A binder for this site on a bacterial HNH endonuclease had to cover a β-sheet face where arginines lie beside isoleucine, histidine, threonine and tyrosine. The chemical problem was to bury the nonpolar surface while giving charged groups, hydroxyls and exposed backbone partners to replace the water they lost.

The target sequence, possibly one domain of the enzyme: MKQERNKVYVLVNADHNPDGTCRPRFITLEDGRKFEIDRLIHRCRAAATKVGGTGIRYTVSICGKQTYLFDEENGKWFVEFKTV

The starting design, an 89-residue minibinder: MTRAELEAILREFFDGLDPENDDDKYLEAQRELFKDILEEEIGVSAEDADIIYDLLVRRFGTPDFRRYSRAQREEAVDIIVEFILANLQ

Folding the sequences together gives this model.
């Protein structure tokens, strides 16, 4: 019924603007592949999502695909992909 | 799922949209995200998610949720919640 989600921890390059906002720009996978984030679509506290937890969920476009990017607010970031 | 839980999810959706994005694909992206939240977070069918989206566009005259006034946002939340509660119960 529901698909199990995979957490993949990634390197994130983000702009931290003077007004205190954060805009993620690039992700880098563990194997070294780097992807530019095409656009920021949405941002919310992770606690307000179905998964819950702490930190901030960003909804971004990467390679034309809508992707969730999570900032745990402890220096670690991960993306979630649906399993097949 | 309680009314309060539904309202919180929907309010977070409206609050988190990027007001500064003028990308020509943003309208499609916000529509896709809206439908994904209804389907995956709330459990609405894909058909009902489409119906809800079309109902909001017709009611408020814009596909861009960022253009809603505060009053329009609250009315939209009420419309969505009432639809969902009527169809999930």
């Amino acid at each position: 019924m529901k698909q199990e989600r995979n957490k993949v921890y990634v390197l994130v390059n983000a702009d931290h603007n003077p007004d205190g906002t954060c805009r993620p720009r690039f992700i880098t996978l563990e194997d070294g592949r780097k992807f530019e984030i095409d656009r920021l679509i949405h941002r919310c506290r992770a606690a307000a999502t179905k998964v819950g937890g702490t930190g901030i969920r960003y909804t971004v476009s990467i390679c034309g695909k809508q992707t969730y990017l999570f900032d745990e607010e402890n220096g670690k970031w991960f993306v979630e992909f649906k399993t097949v | 799922m309680t009314r309060a839980e539904l309202e919180a999810i929907l309010r977070e959706f409206f609050d988190g949209l990027d007001p500064e994005n003028d990308d020509d694909k943003y309208l499609e992206a916000q529509r896709e995200l809206f439908k994904d939240i209804l389907e995956e977070e709330i459990g609405v069918s894909a058909e009902d998610a489409d119906i809800i989206y079309d109902l909001l566009v017709r009611r408020f005259g814009t596909p861009d949720f960022r253009r809603y006034s505060r009053a329009q946002r609250e009315e939209a939340v009420d419309i969505i919640v009432e639809f969902i509660l009527a169809n999930l119960q």

All structures and changes in binding described here were computed, not measured.

At the start, the binder's first helix lay against target H42 and R43. The loop after it reached target R23 and R39, and the second helix ran across target I41, H42, T59 and Y68 toward K50 and R57. Each step was made from, and compared with, the best design so far, called the working design.

## Step 1: E12Q and E40D

For the E12Q/E40D variant, the interface was predicted to hold about as well as before. In the first helix, Q12 kept the hydrogen bond from its backbone to target H42 and rested against target C44 instead of A48. In the second helix, position 40 traded a backbone hydrogen bond to target K50 for a salt bridge with target K82, while binder D36 lost its hydrogen bond to target Y68. Gains and losses may have cancelled, and the starting design was retained.

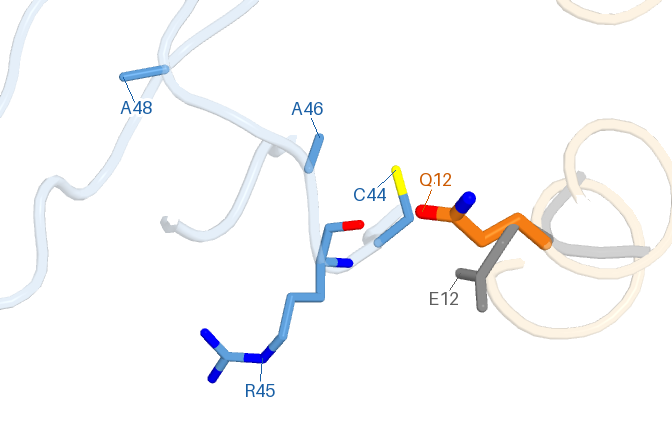
E12Q near target C44, R45 and A48, with the old side chain in gray, the new one in orange and target residues in blue. Here and below, any dashes link polar atoms that lie close in one sampled model; the text follows the consensus of the predictions, so the two can differ.

## Step 2: L33I

All told, the L33I variant was predicted to bind far more weakly. Leucine in the second helix had packed against target H42, T59 and Y68, and with isoleucine the binder could not be placed reliably. Both are similarly hydrophobic, so shape was the likelier cause: isoleucine branches next to the backbone and suits a helix less well. The substitution was dropped.

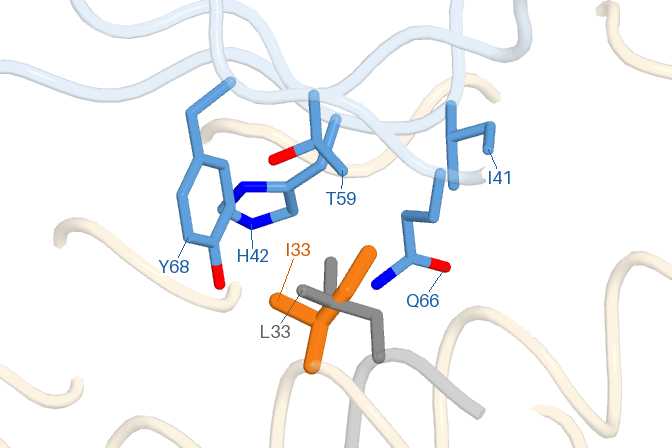
L33I among target I41, H42, T59 and Y68.

## Step 3: E12I, L17K and E32Q

The E12I/L17K/E32Q variant's predicted affinity sank far below that of the working design. Binder E12 and L17 had both contacted target H42, while E32 only grazed target Q66. No dependable bound structure emerged, and the variant was discarded. A charge in place of the loop leucine may have disrupted packing on the histidine, but no substitution was tested alone.

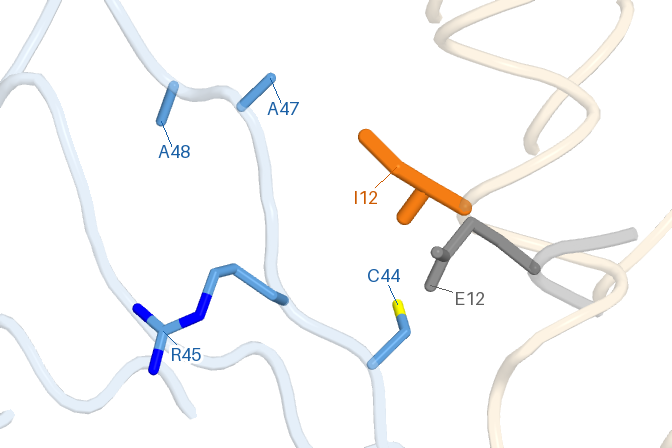
E12I near target C44, R45 and A48.

## Step 4: N21D

With N21D in place, the binder was predicted to bind more tightly. The loop asparagine had hydrogen-bonded to the backbone of target L40, whereas aspartate, similar in size but negatively charged, formed a salt bridge with target R39. Binder E20 also gained a salt bridge with target R23 and binder Y26 settled against target R39, although binder F13 lost its packing on target H42. Better charge pairing with the arginines plausibly explained the gain, and this became the working design.

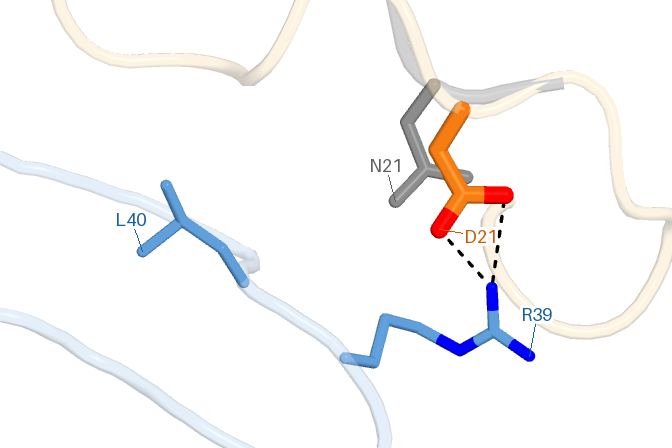
N21D beside target R39 and L40.

## Step 5: G16W, D23Q and E41Y

For the G16W/D23Q/E41Y variant, the modelled interface was far weaker. Binder G16 had shared a backbone hydrogen bond with target R43, and binder D23 and E41 had formed salt bridges with target R39 and R57, respectively. The variant had no trustworthy placement and was set aside. Either the bulk of tryptophan at a close backbone contact or the loss of the acids could have been responsible.

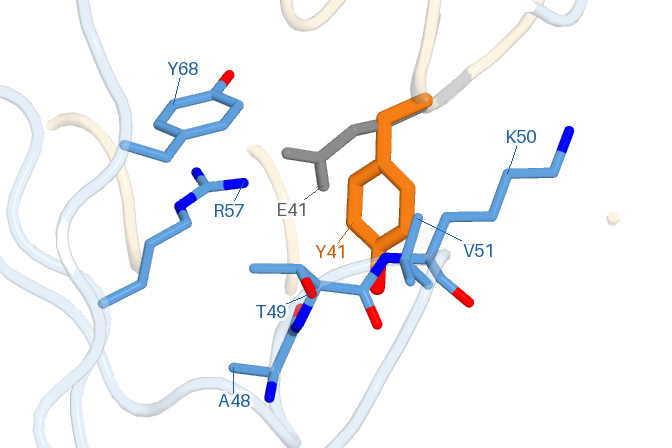
E41Y near target K50, R57 and Y68, with the variant laid onto the earlier design's pose.

## Step 6: E20Y, D23Q and E41W

Overall, the E20Y/D23Q/E41W variant was computed to bind more weakly. In the loop, Y20 merely brushed target R23, and Q23 held target R39 by a hydrogen bond. In the second helix, W41 lay against target A48, T49 and K50 but lost the link to target R57. Each substitution removed a salt bridge, and the new contacts apparently did not compensate. None was kept.

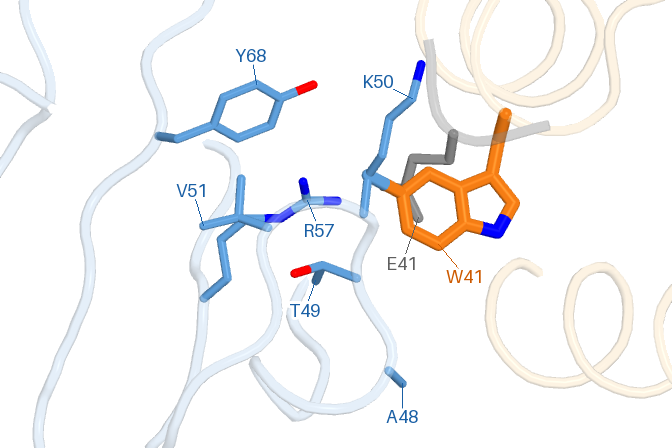
E41W near target A48, T49, K50 and R57.

## Step 7: P19E, E40D and L56V

The P19E/E40D/L56V variant's expected affinity stayed about level with the working design's. Binder positions 19, in the loop, and 56, in the third helix, had no lasting target contact before or after. E40 had by now paired with target R5, and the shorter D40 only skimmed target K82, suggesting that this salt bridge mattered little. Binder D18 gained packing on target I41, but the working design stood.

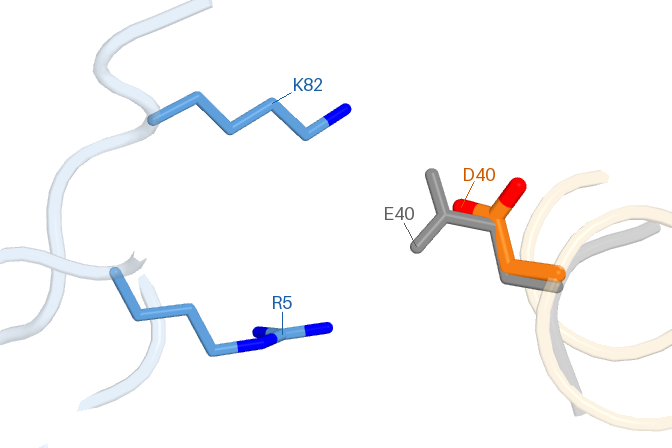
E40D with target R5 and K82.

## Step 8: E40Q and E41D

Once E40Q and E41D were introduced, the binder was predicted to bind much as before. E40 had paired with target R5, while E41 had paired with target R57 and contacted both the side chain and backbone of target K50. Neither replacement held a steady contact, so this end of the second helix seemed to contribute less than its contacts implied. The pair was not carried forward.

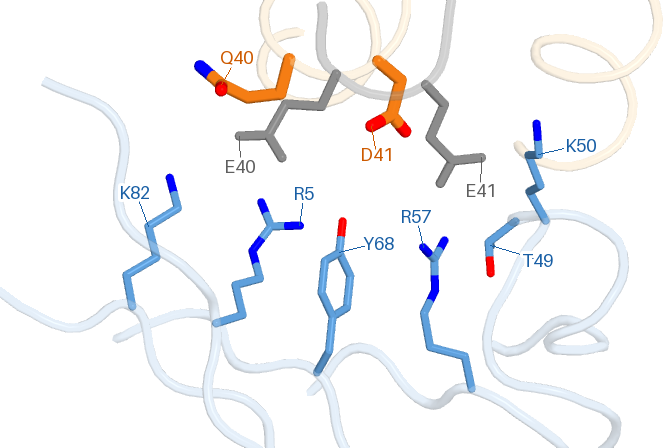
E41D and E40Q near target R5, K50, R57 and K82.

## Step 9: A29T and L33M

For the A29T/L33M variant, predicted binding at the interface was worse. In the second helix, T29 packed against target I41 and Q66, and M33 kept leucine's contacts with target I41, H42 and T59 while its backbone bonded to target R57. The binder shifted, gaining packing through F13, D36 and I37. However, E12 lost its hydrogen bond to target H42, and D18 lost both its salt bridge with target R23 and its backbone pairing with target I41. Fitting the new side chains may have pulled these polar contacts apart, and both substitutions were dropped.

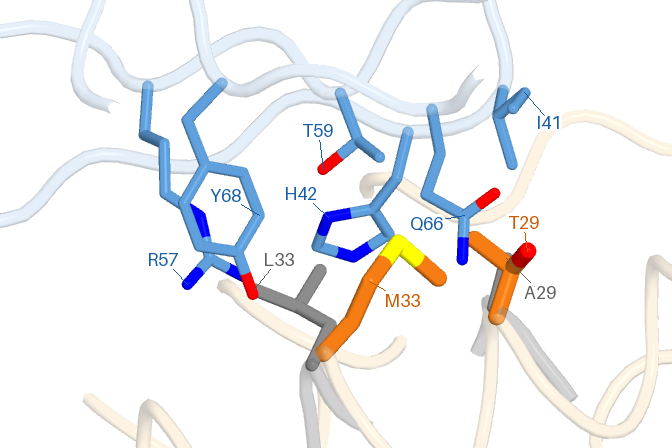
L33M and A29T near target I41, H42, T59 and Q66, with the old binder laid onto the new pose.

## Step 10: G16S

All told, the G16S variant was expected to bind far more weakly. Glycine at the end of the first helix had bonded backbone to backbone with target R43, and serine left no reliable model of the complex. This position probably needed glycine's lack of a side chain or its freedom of backbone angles, which would also fit the result with tryptophan in step 5. Glycine stayed.

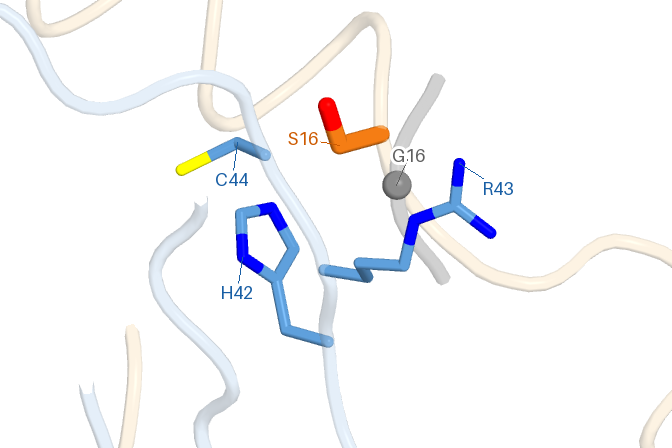
G16S beside target H42, R43 and C44.

## Step 11: K25Y

The K25Y variant's computed affinity fell far below the working design's. Lysine and tyrosine alike made only glancing contact with target R39 from the second helix. Neighbouring Y26 lost its packing on that arginine, while the backbone of binder E40 gained a hydrogen bond to target K50. These modest changes did not readily explain so large a drop. The substitution was rejected.

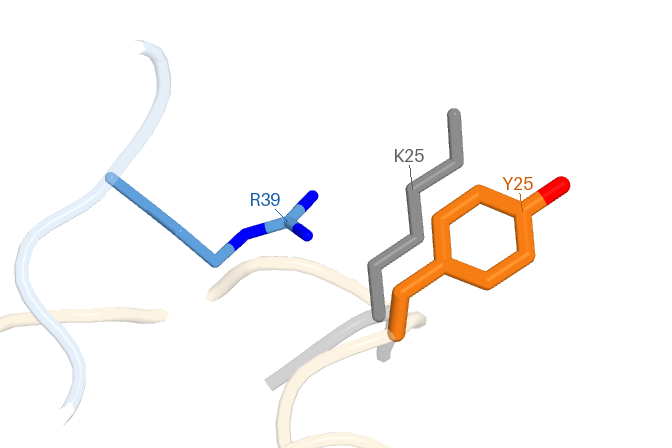
K25Y beside target R39.

## Step 12: K25W

With K25W, the binder was predicted to hold the target far more loosely. Unlike lysine, tryptophan packed against target R39 and I41, but binder Y26 again lost its contact with target R39, and binder D18 lost its backbone pairing with target I41. Both aromatic replacements thus appeared to disturb the way Y26 met the target, and lysine was retained.

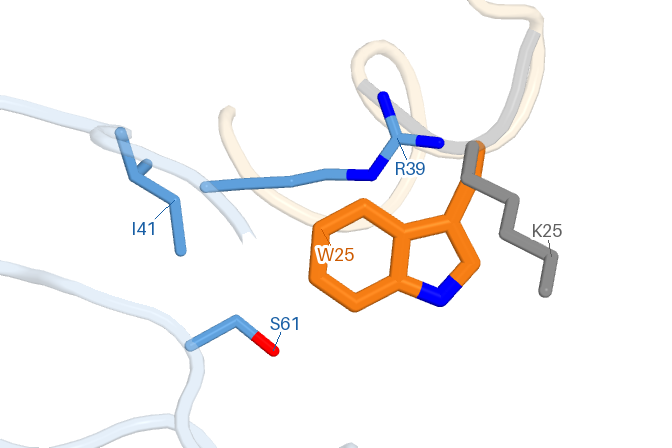
K25W near target R39, I41 and S61.

## Step 13: L33H and L88D

For the L33H/L88D variant, the interface was predicted to be stronger. H33 preserved leucine's packing on target I41, H42 and T59, reached target Y68, and hydrogen-bonded to target T59. Binder F13 also regained its packing on target H42. A flat ring with polar nitrogens plausibly suited this partly polar patch. Position 88, near the binder's C-terminus, had no steady target contact in either form, making histidine the likelier cause, though it was not tested alone. Both entered the working design.

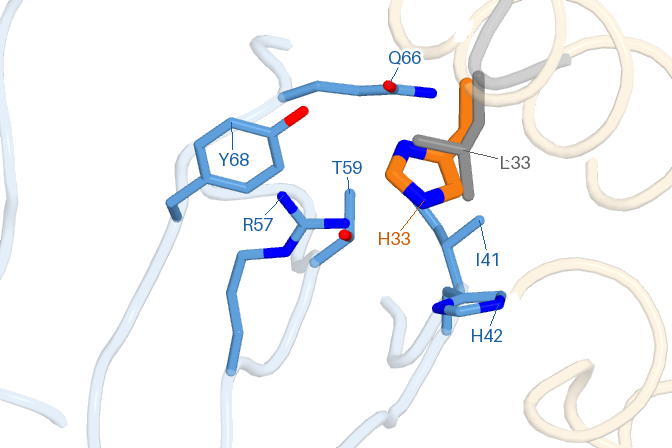
L33H among target I41, H42, T59 and Y68.

## Step 14: M1P and A86R

On balance, the M1P/A86R variant was modelled as binding about the same. Neither the binder's first residue nor position 86 in its fourth helix engaged the target before or after, consistent with the level result. Neither substitution was kept.

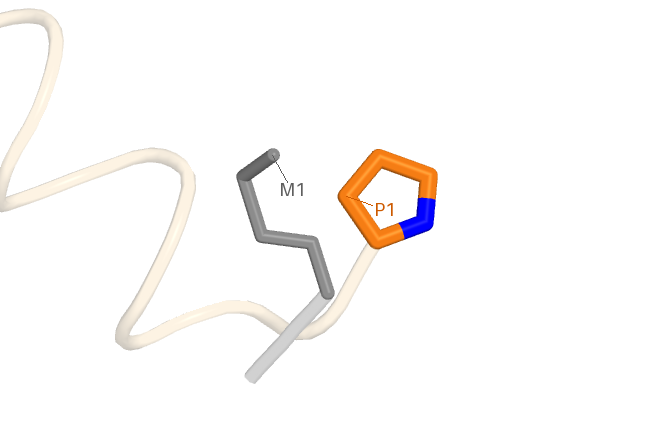
M1P, with no target residue close enough to be drawn.

## Step 15: Q30I and E40N

The Q30I/E40N variant's predicted affinity dropped far below that of the working design. In the second helix, Q30 had lightly touched target I41 and E40 had paired with target K82. The variant could not be positioned with confidence and was discarded. Since position 40 had tolerated aspartate and glutamine, suspicion fell on the β-branched isoleucine, but the contacts did not settle the matter.

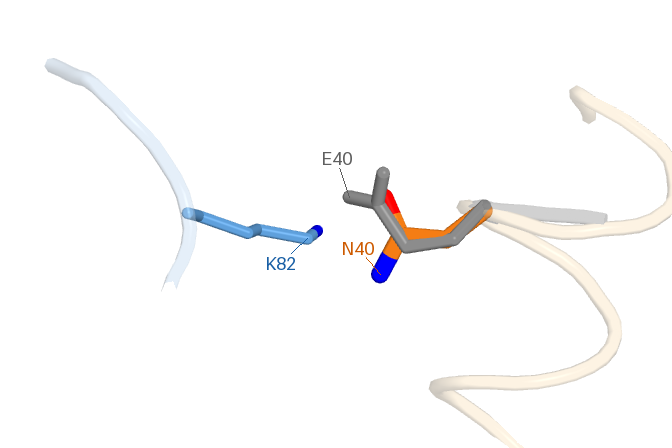
E40N near target K82, with the variant laid onto the earlier design's pose.

## Step 16: D50R

Once D50R was made, the binder was expected to bind about as before. This third-helix position had no persistent target contact with either charge, and the working design was unchanged.

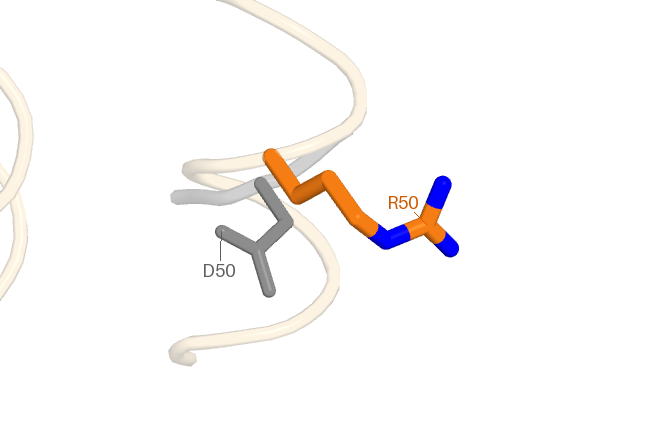
D50R, with no target residue near enough to show.

## Step 17: E12Q, D22K and D78S

For the E12Q/D22K/D78S variant, computed binding to the target was better. Q12 reproduced glutamate's contacts: a backbone hydrogen bond to target H42, packing on target C44 and a hydrogen bond to the backbone of target R45. Binder positions 22, in the loop, and 78, in the fourth helix, made no steady target contact before or after, so the contacts did not explain the gain. Reduced repulsion within the acidic binder was one possibility. All three were carried forward.

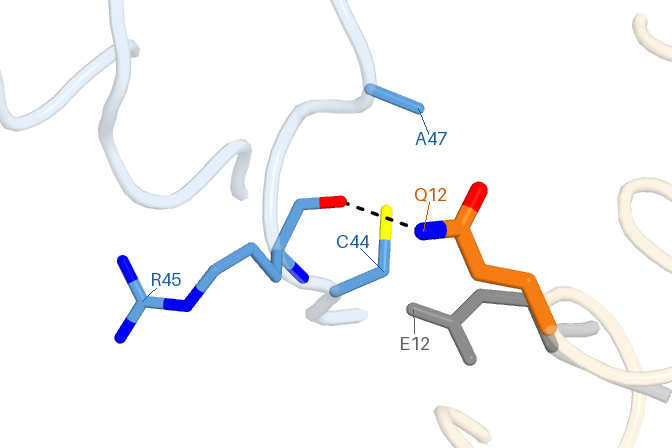
E12Q near target C44, R45 and A47.

## Step 18: Q72E

All told, the Q72E variant was predicted to bind with little difference. Neither glutamine nor glutamate at this fourth-helix position held on to the target, and the substitution was left out.

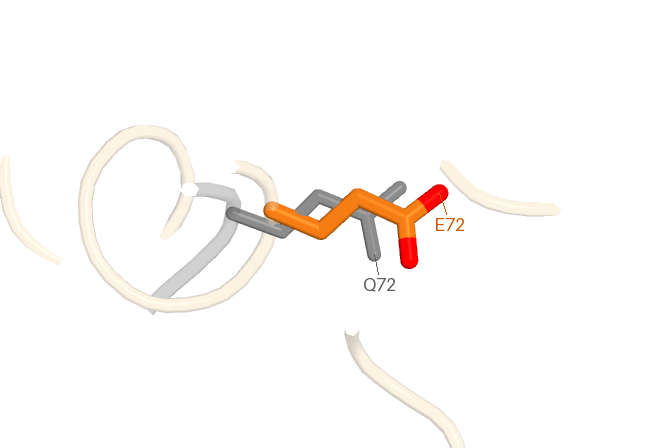
Q72E, with no target residue within drawing distance.

## The resulting design

The best design was the one from step 17, which carried E12Q, N21D, D22K, L33H, D78S and L88D. It was predicted to bind far better than the start, and its interface was modelled with confidence.

Its sequence: MTRAELEAILRQFFDGLDPEDKDDKYLEAQREHFKDILEEEIGVSAEDADIIYDLLVRRFGTPDFRRYSRAQREEAVSIIVEFILANDQ

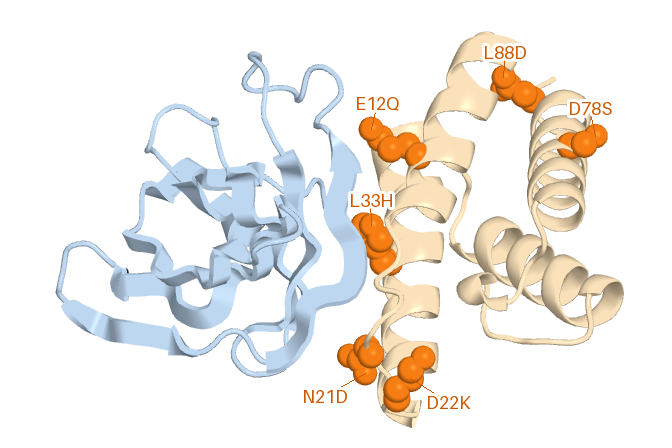
The final complex, with the target in pale blue, the binder in pale orange and side chains that differ from the start as orange spheres.

## What the predictions favored

The predictions favored an acidic loop facing the target's arginines, with binder D18 and E20 at target R23, and binder D21 and D23 at target R39. They also favored a close fit along the target strand, where the backbones of binder G16 and D18 bonded to target R43 and I41. Around this, binder F13 and L17 covered target H42, and binder Y26 and A29 covered target I41. At binder position 33, the preferred design had a histidine that could both pack and hydrogen-bond to target T59.

The clearest things to avoid were a side chain at binder position 16, aromatics at 25 and isoleucine at 33, each tied to a large predicted loss by a single substitution. Combinations that removed the loop's salt bridges, or included L17K, Q30I or A29T with L33M, also fared poorly. Binder positions 40 and 41 accepted conservative polar replacements, and substitutions confined to positions away from the interface left predicted binding about the same.